Designing a small protein binder for a Cohnella tyrosine kinase

This site posed a problem of mixed chemistry. An exposed strand edge offered backbone hydrogen bonds, and the nonpolar side chains beside it offered surface to bury, but both lay among lysines, arginines and a few acidic residues. A binder had to cover the oily parts without leaving the charged ones stranded from water and from partners.

The target was a non-specific protein-tyrosine kinase from Cohnella, possibly a single domain of it: MANKEKEPRKAFVNGCLASYHNPFSNIAEQYREIRNNIGFAAGGPCRSIAVTSPSDGDGKSTAAVNLAISLTQRGERVLIIDANIRKPMLHYLFEAPLSPGMTEVLVGHSVPSDAIQPTGIENLSLLPGGALLHGATDMTDSQAMNRLLEQAGESFDVLVMDCPSILESSDACSLASKCDGVVLMVSGGRTQRKKALQSKKALDFGKAKLLGVVLNRNKKYAF

The starting binder had 63 residues: EDFKEELKEAKEEIKKAFKDYDKDIIELIMELLEDSAKKNNPKGLFYFFPKKISDDILMIIIV

All structures were computed, and every effect described here reflects how a predicted interface was rated, with nothing measured. In the starting model, the binder's second strand paired with the target backbone from L211 to R217, while its second helix lay along the target helix bearing R193, L197 and K200. Each mutant was made from, and compared with, the best design so far, called the template. Substitutions always refer to the binder.

1. S to Q at position 36, together with L to I at position 58, was predicted to boost binding. On the second helix, S36 had made no lasting contact, whereas the longer Q36 reached target K200 and hydrogen-bonded to it. On the second strand, I58 kept the backbone hydrogen bond and side-chain contact that leucine had made with target L215. The new polar contact and isoleucine's preference for strands were both plausible causes, and this mutant could not separate them. It became the template.

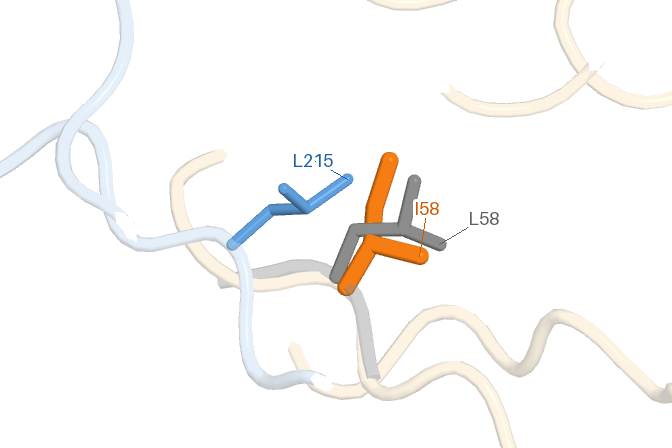
L to I at position 58 beside target L215, with the old side chain in gray, the new one in orange and target residues in blue. These views use one predicted model apiece and draw its polar contacts as dashes; the description keeps to bonds found in a majority of the models.

2. With D to A at position 24 and E to I at position 31, the modelled interaction got much weaker. Both helix acids had formed salt bridges with target R193, and D24 had also touched target R190. The mutant could not be placed reliably, so its contacts were unknown. Removing both carboxylates from this basic patch probably did the damage, and the template was kept.

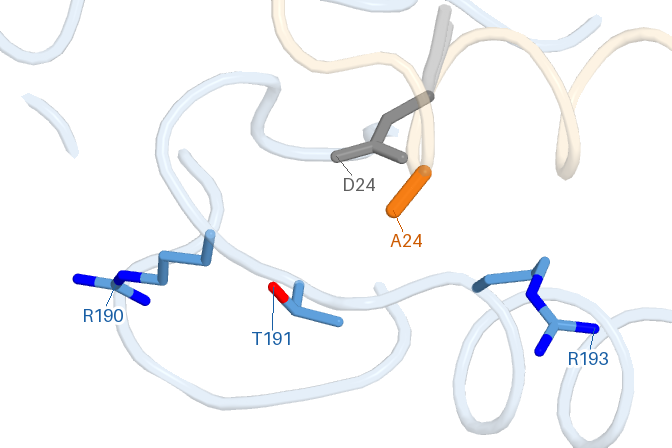
D to A at position 24, with target R190, T191 and R193.

3. I to F at position 62 gave a predicted gain. Near the end of the second strand, isoleucine had touched target L210 and made a backbone hydrogen bond to L211. Phenylalanine preserved both and extended its contact over target K200, L211, G212 and V213. The broad ring apparently covered surface that the smaller side chain had left open. F62 was carried forward.

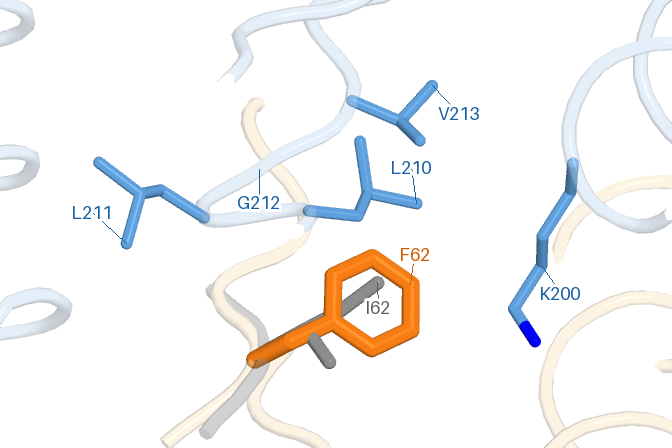
I to F at position 62 among target K200, L210, L211, G212 and V213.

4. Combining D to Q at position 35, D to Y at position 56 and I to S at position 60 caused a large predicted loss. In the template, D35 formed salt bridges with target K200 and K201, the loop residue D56 bonded to the backbone of target R217, and I60 paired with and leaned against target V213. No trustworthy binding arrangement emerged for the mutant. Lost charge, added bulk or a polar residue in the nonpolar strand could each have contributed, and none was retained.

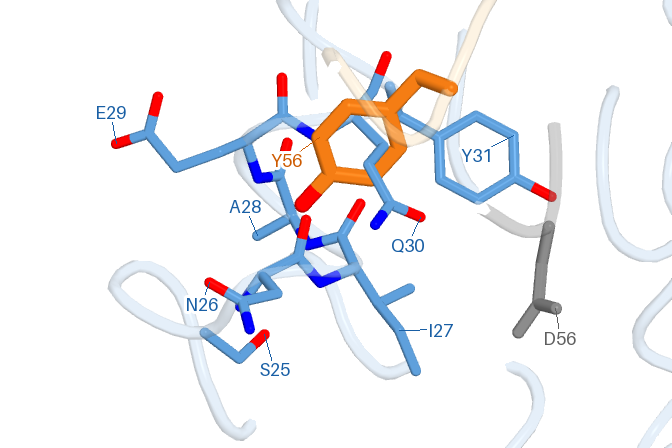
D to Y at position 56, with the mutant superimposed on the earlier design's pose, near target S25 through Y31.

5. E to D at position 27 left predicted binding essentially unchanged. Both acids rested against target R193 from the second helix, and the shorter one also formed a salt bridge with it. An extra ion pair did not guarantee a gain, perhaps because water competes well for exposed charges. The template kept E27.

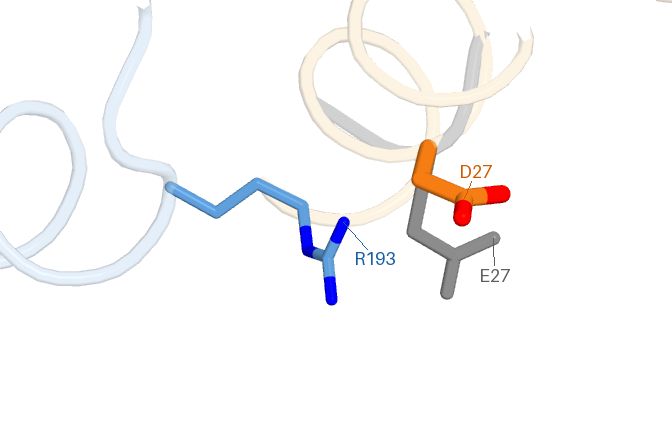
E to D at position 27 next to target R193.

6. I to L at position 25 made no appreciable difference to the modelled interaction. This helix residue traded contact with target R217 for contact with target L215. The two isomers seemed to serve about equally well, and the template stayed as it was.

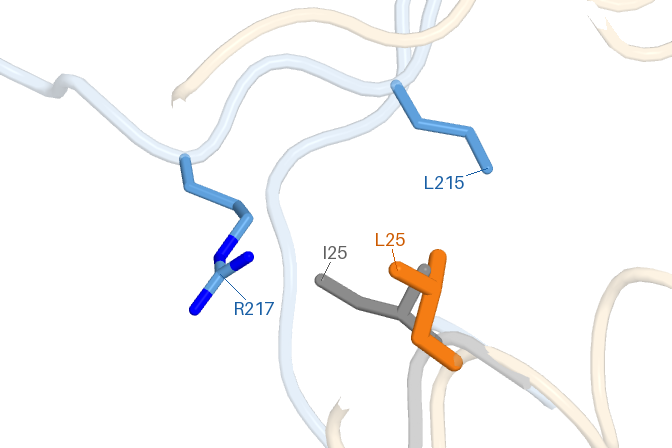
I to L at position 25, with target L215 and R217.

7. A mutant with Q to Y at position 36 and F to M at position 62 was less likely to bind, by the model. Tyrosine lost the hydrogen bond to target K200 and found no regular partner. Methionine kept the backbone bond to target L211 but no longer lay against L211 and G212. Either loss could have explained the result, which agreed with the earlier gain from a ring at position 62. Q36 and F62 remained.

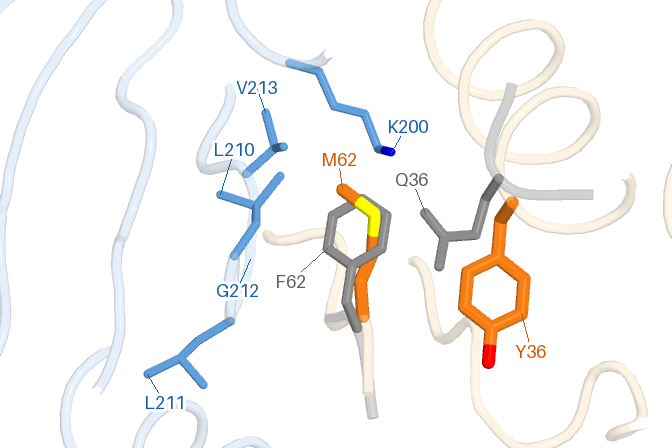
F to M at position 62 and Q to Y at position 36, with target K200 and L210 through V213.

8. After L to I at position 28, the modelled interaction got stronger. This helix residue still touched target R193 and L215 but exchanged target A196 for Q192. Its neighbors adjusted too: binder I29 reached target L215, binder E31 reached L197, and binder L32 took over A196, while binder I25 and E27 lost contacts. Branching closer to the backbone may have let the helix settle more snugly. This mutant became the template.

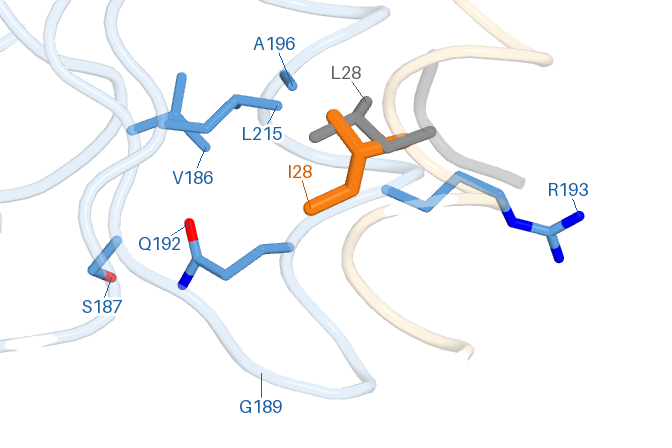
L to I at position 28, surrounded by target residues including Q192, R193, A196 and L215.

9. D to E at position 24 was about neutral for predicted binding. Aspartate had sat against the target loop at G189 and R190, hydrogen-bonding to the R190 backbone. Glutamate kept only the contact with R190. That hydrogen bond thus appeared dispensable, at least while an acid stayed near the arginine. The template kept D24.

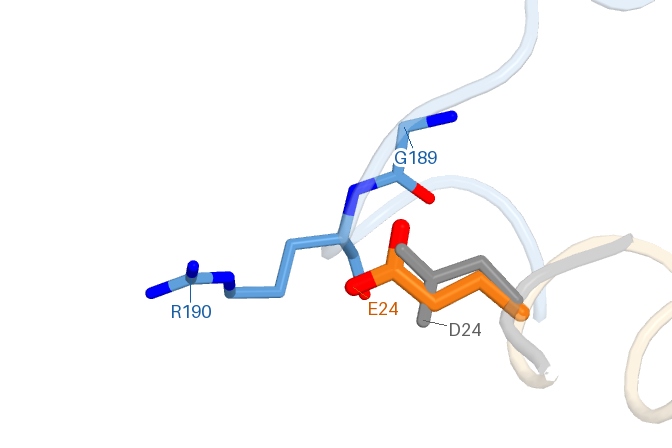
D to E at position 24 beside target G189 and R190.

10. I to D at position 58 was predicted to diminish binding sharply. Isoleucine had both paired with the backbone of target L215 and covered its side chain, and with aspartate the model found no dependable placement. Aspartate favors strands poorly and is costly to bury against leucine, which likely undermined the pairing. I58 stayed.

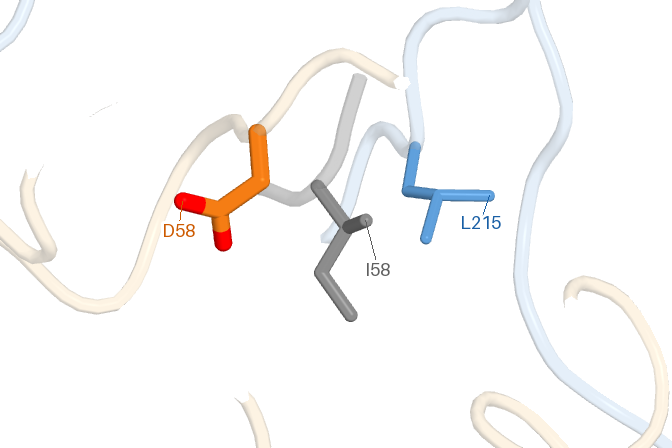
I to D at position 58 against target L215.

11. Together, I to L at position 25, A to M at position 37 and V to L at position 63 made the design more likely to bind, by the model. L25 only grazed target G188, L215 and R217, and position 37 made no lasting contact with either side chain. At the binder's C terminus, leucine rested on target A41, which valine had merely brushed. That was an appealing explanation, since L25 had been neutral alone in an earlier template, but no mutant isolated it. All three were carried forward.

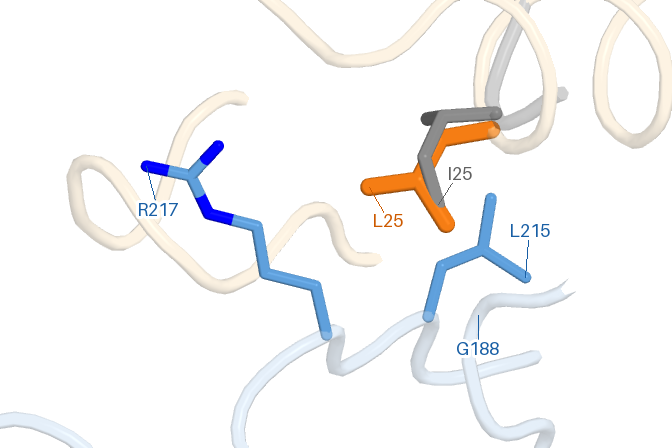
I to L at position 25, with target G188, L215 and R217.

12. A large predicted loss followed D to F at position 22 and D to E at position 55. Both loop aspartates had only skimmed target R217. F22 found no stable partner, while E55 gained a hydrogen bond to target Q30. Elsewhere, binder D24 lost its hold on target R190 and bonded to the G189 backbone instead. The helix may have shifted, but the local contacts did not explain so large a drop. The template was unchanged.

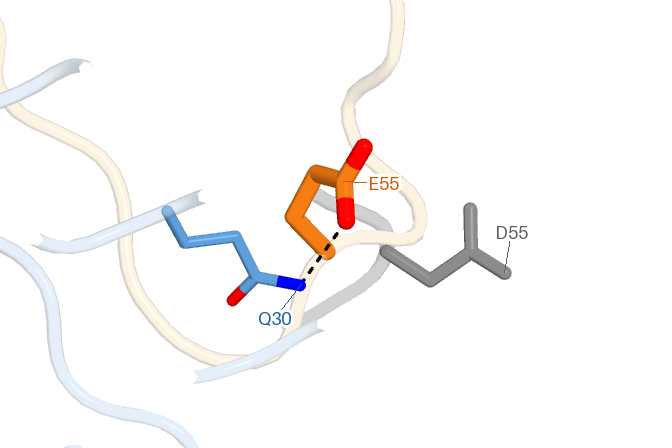
D to E at position 55 near target Q30.

13. D to S at position 2, D to E at position 24 and I to L at position 60 made the modelled interaction far weaker. Position 2, on the first helix, stayed out of the interface. E24 this time lost the target's G189 and R190 altogether, and L60 kept its backbone bond to target V213 but lost the side-chain contact. Binder K51 also parted from target E33 and N37. Since E24 alone had been tolerated earlier, L60 or the combination was the likelier cause. The mutant was set aside.

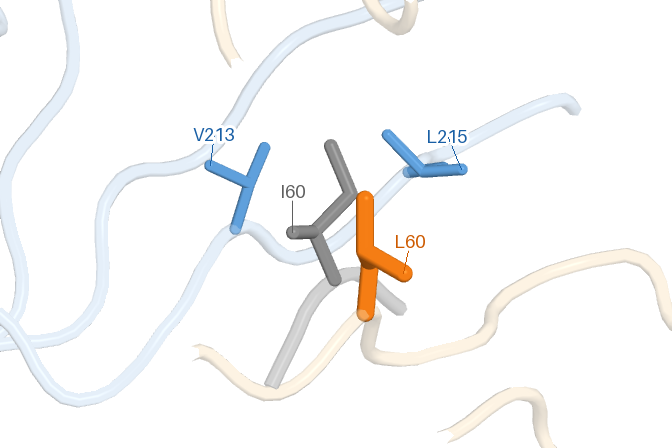
I to L at position 60, with target V213 and L215.

14. Predicted binding fell steeply with D to M at position 35 and I to L at position 61. Methionine lay against target L197, K200 and K201 but could not replace aspartate's salt bridges to those lysines. Relief from the like charge of target D204 evidently did not rescue the mutant. On the strand, L61 kept target N37 but lost A41, and binder D24 again left target R190. The missing charge was a plausible cause, though not an isolated one, and the template stood.

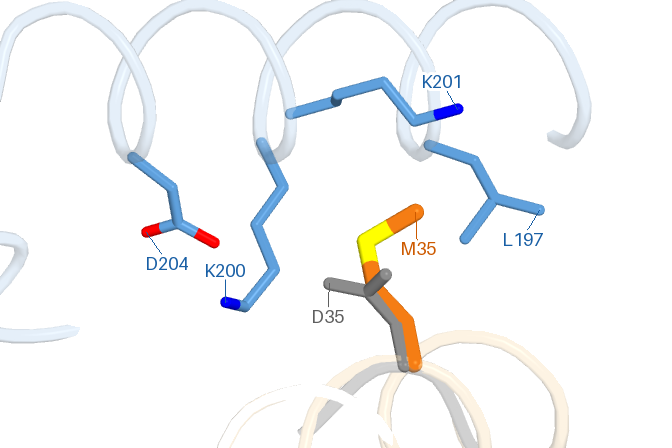
D to M at position 35, with target L197, K200, K201 and D204.

15. With S to L at position 54, D to E at position 55 and D to P at position 56, the design was much less likely to bind, by the model. L54 lost serine's contact with target Q30, and E55 only brushed target Q30 and R217. P56 kept the backbone bond to target R217 and touched target I27, but gave up the R217 salt bridge and the contact with N218. Binder D24 also slipped from target R190. Lost charge or a stiffened turn may have been responsible, and none of these substitutions was kept.

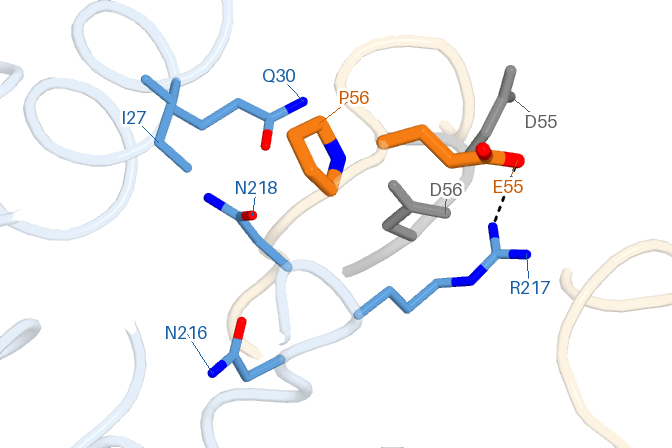
D to P at position 56 and D to E at position 55, with target I27, Q30, N216, R217 and N218.

16. I to L at position 60, by itself, gave a predicted loss. As in mutant 13, the backbone bond to target V213 survived, while the side-chain contact with V213 and binder K51's hydrogen bond to target N37 disappeared. Isoleucine's branched shape seemed to fit this strand position better. The drop was smaller than in mutant 13, suggesting that the other substitutions had added to the harm there. I60 was retained.

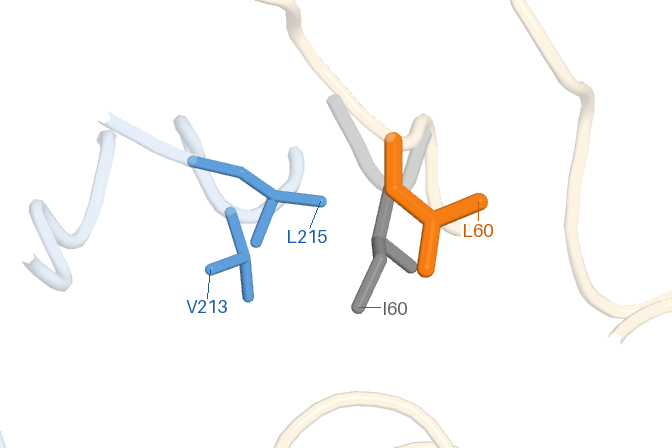
I to L at position 60, shown with target V213 and L215.

The best design overall was mutant 11, which carried L25, I28, Q36, M37, I58, F62 and L63. Its interface was confidently modelled, and it was predicted to bind far better than the starting design.

Its sequence was: EDFKEELKEAKEEIKKAFKDYDKDLIEIIMELLEDQMKKNNPKGLFYFFPKKISDDIIMIIFL

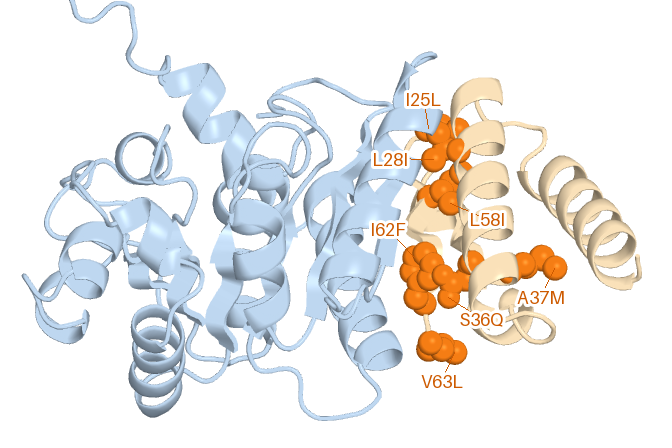
The final complex, with the target in pale blue, the binder in pale orange and the side chains that differ from the start as orange spheres.

For this target, the predictions favored a nonpolar binder strand paired with the target backbone from L211 to R217. They preferred isoleucine at position 60 against target V213, a nonpolar residue at 58 against target L215, and phenylalanine at 62 over the patch around target G212. On the helix, they favored isoleucine at 28. Less certainly, because these were changed only in combination, they supported glutamine at 36 for target K200, leucine at 63 for target A41, and acids at 24, 31, 35 and 56 facing the target's arginines and lysines. Positions 25 and 27 tolerated conservative substitutions. The changes to avoid, by the model, were a charge at 58, leucine at 60, and combinations that stripped acids from the rim or remodelled the turn at 54 to 56.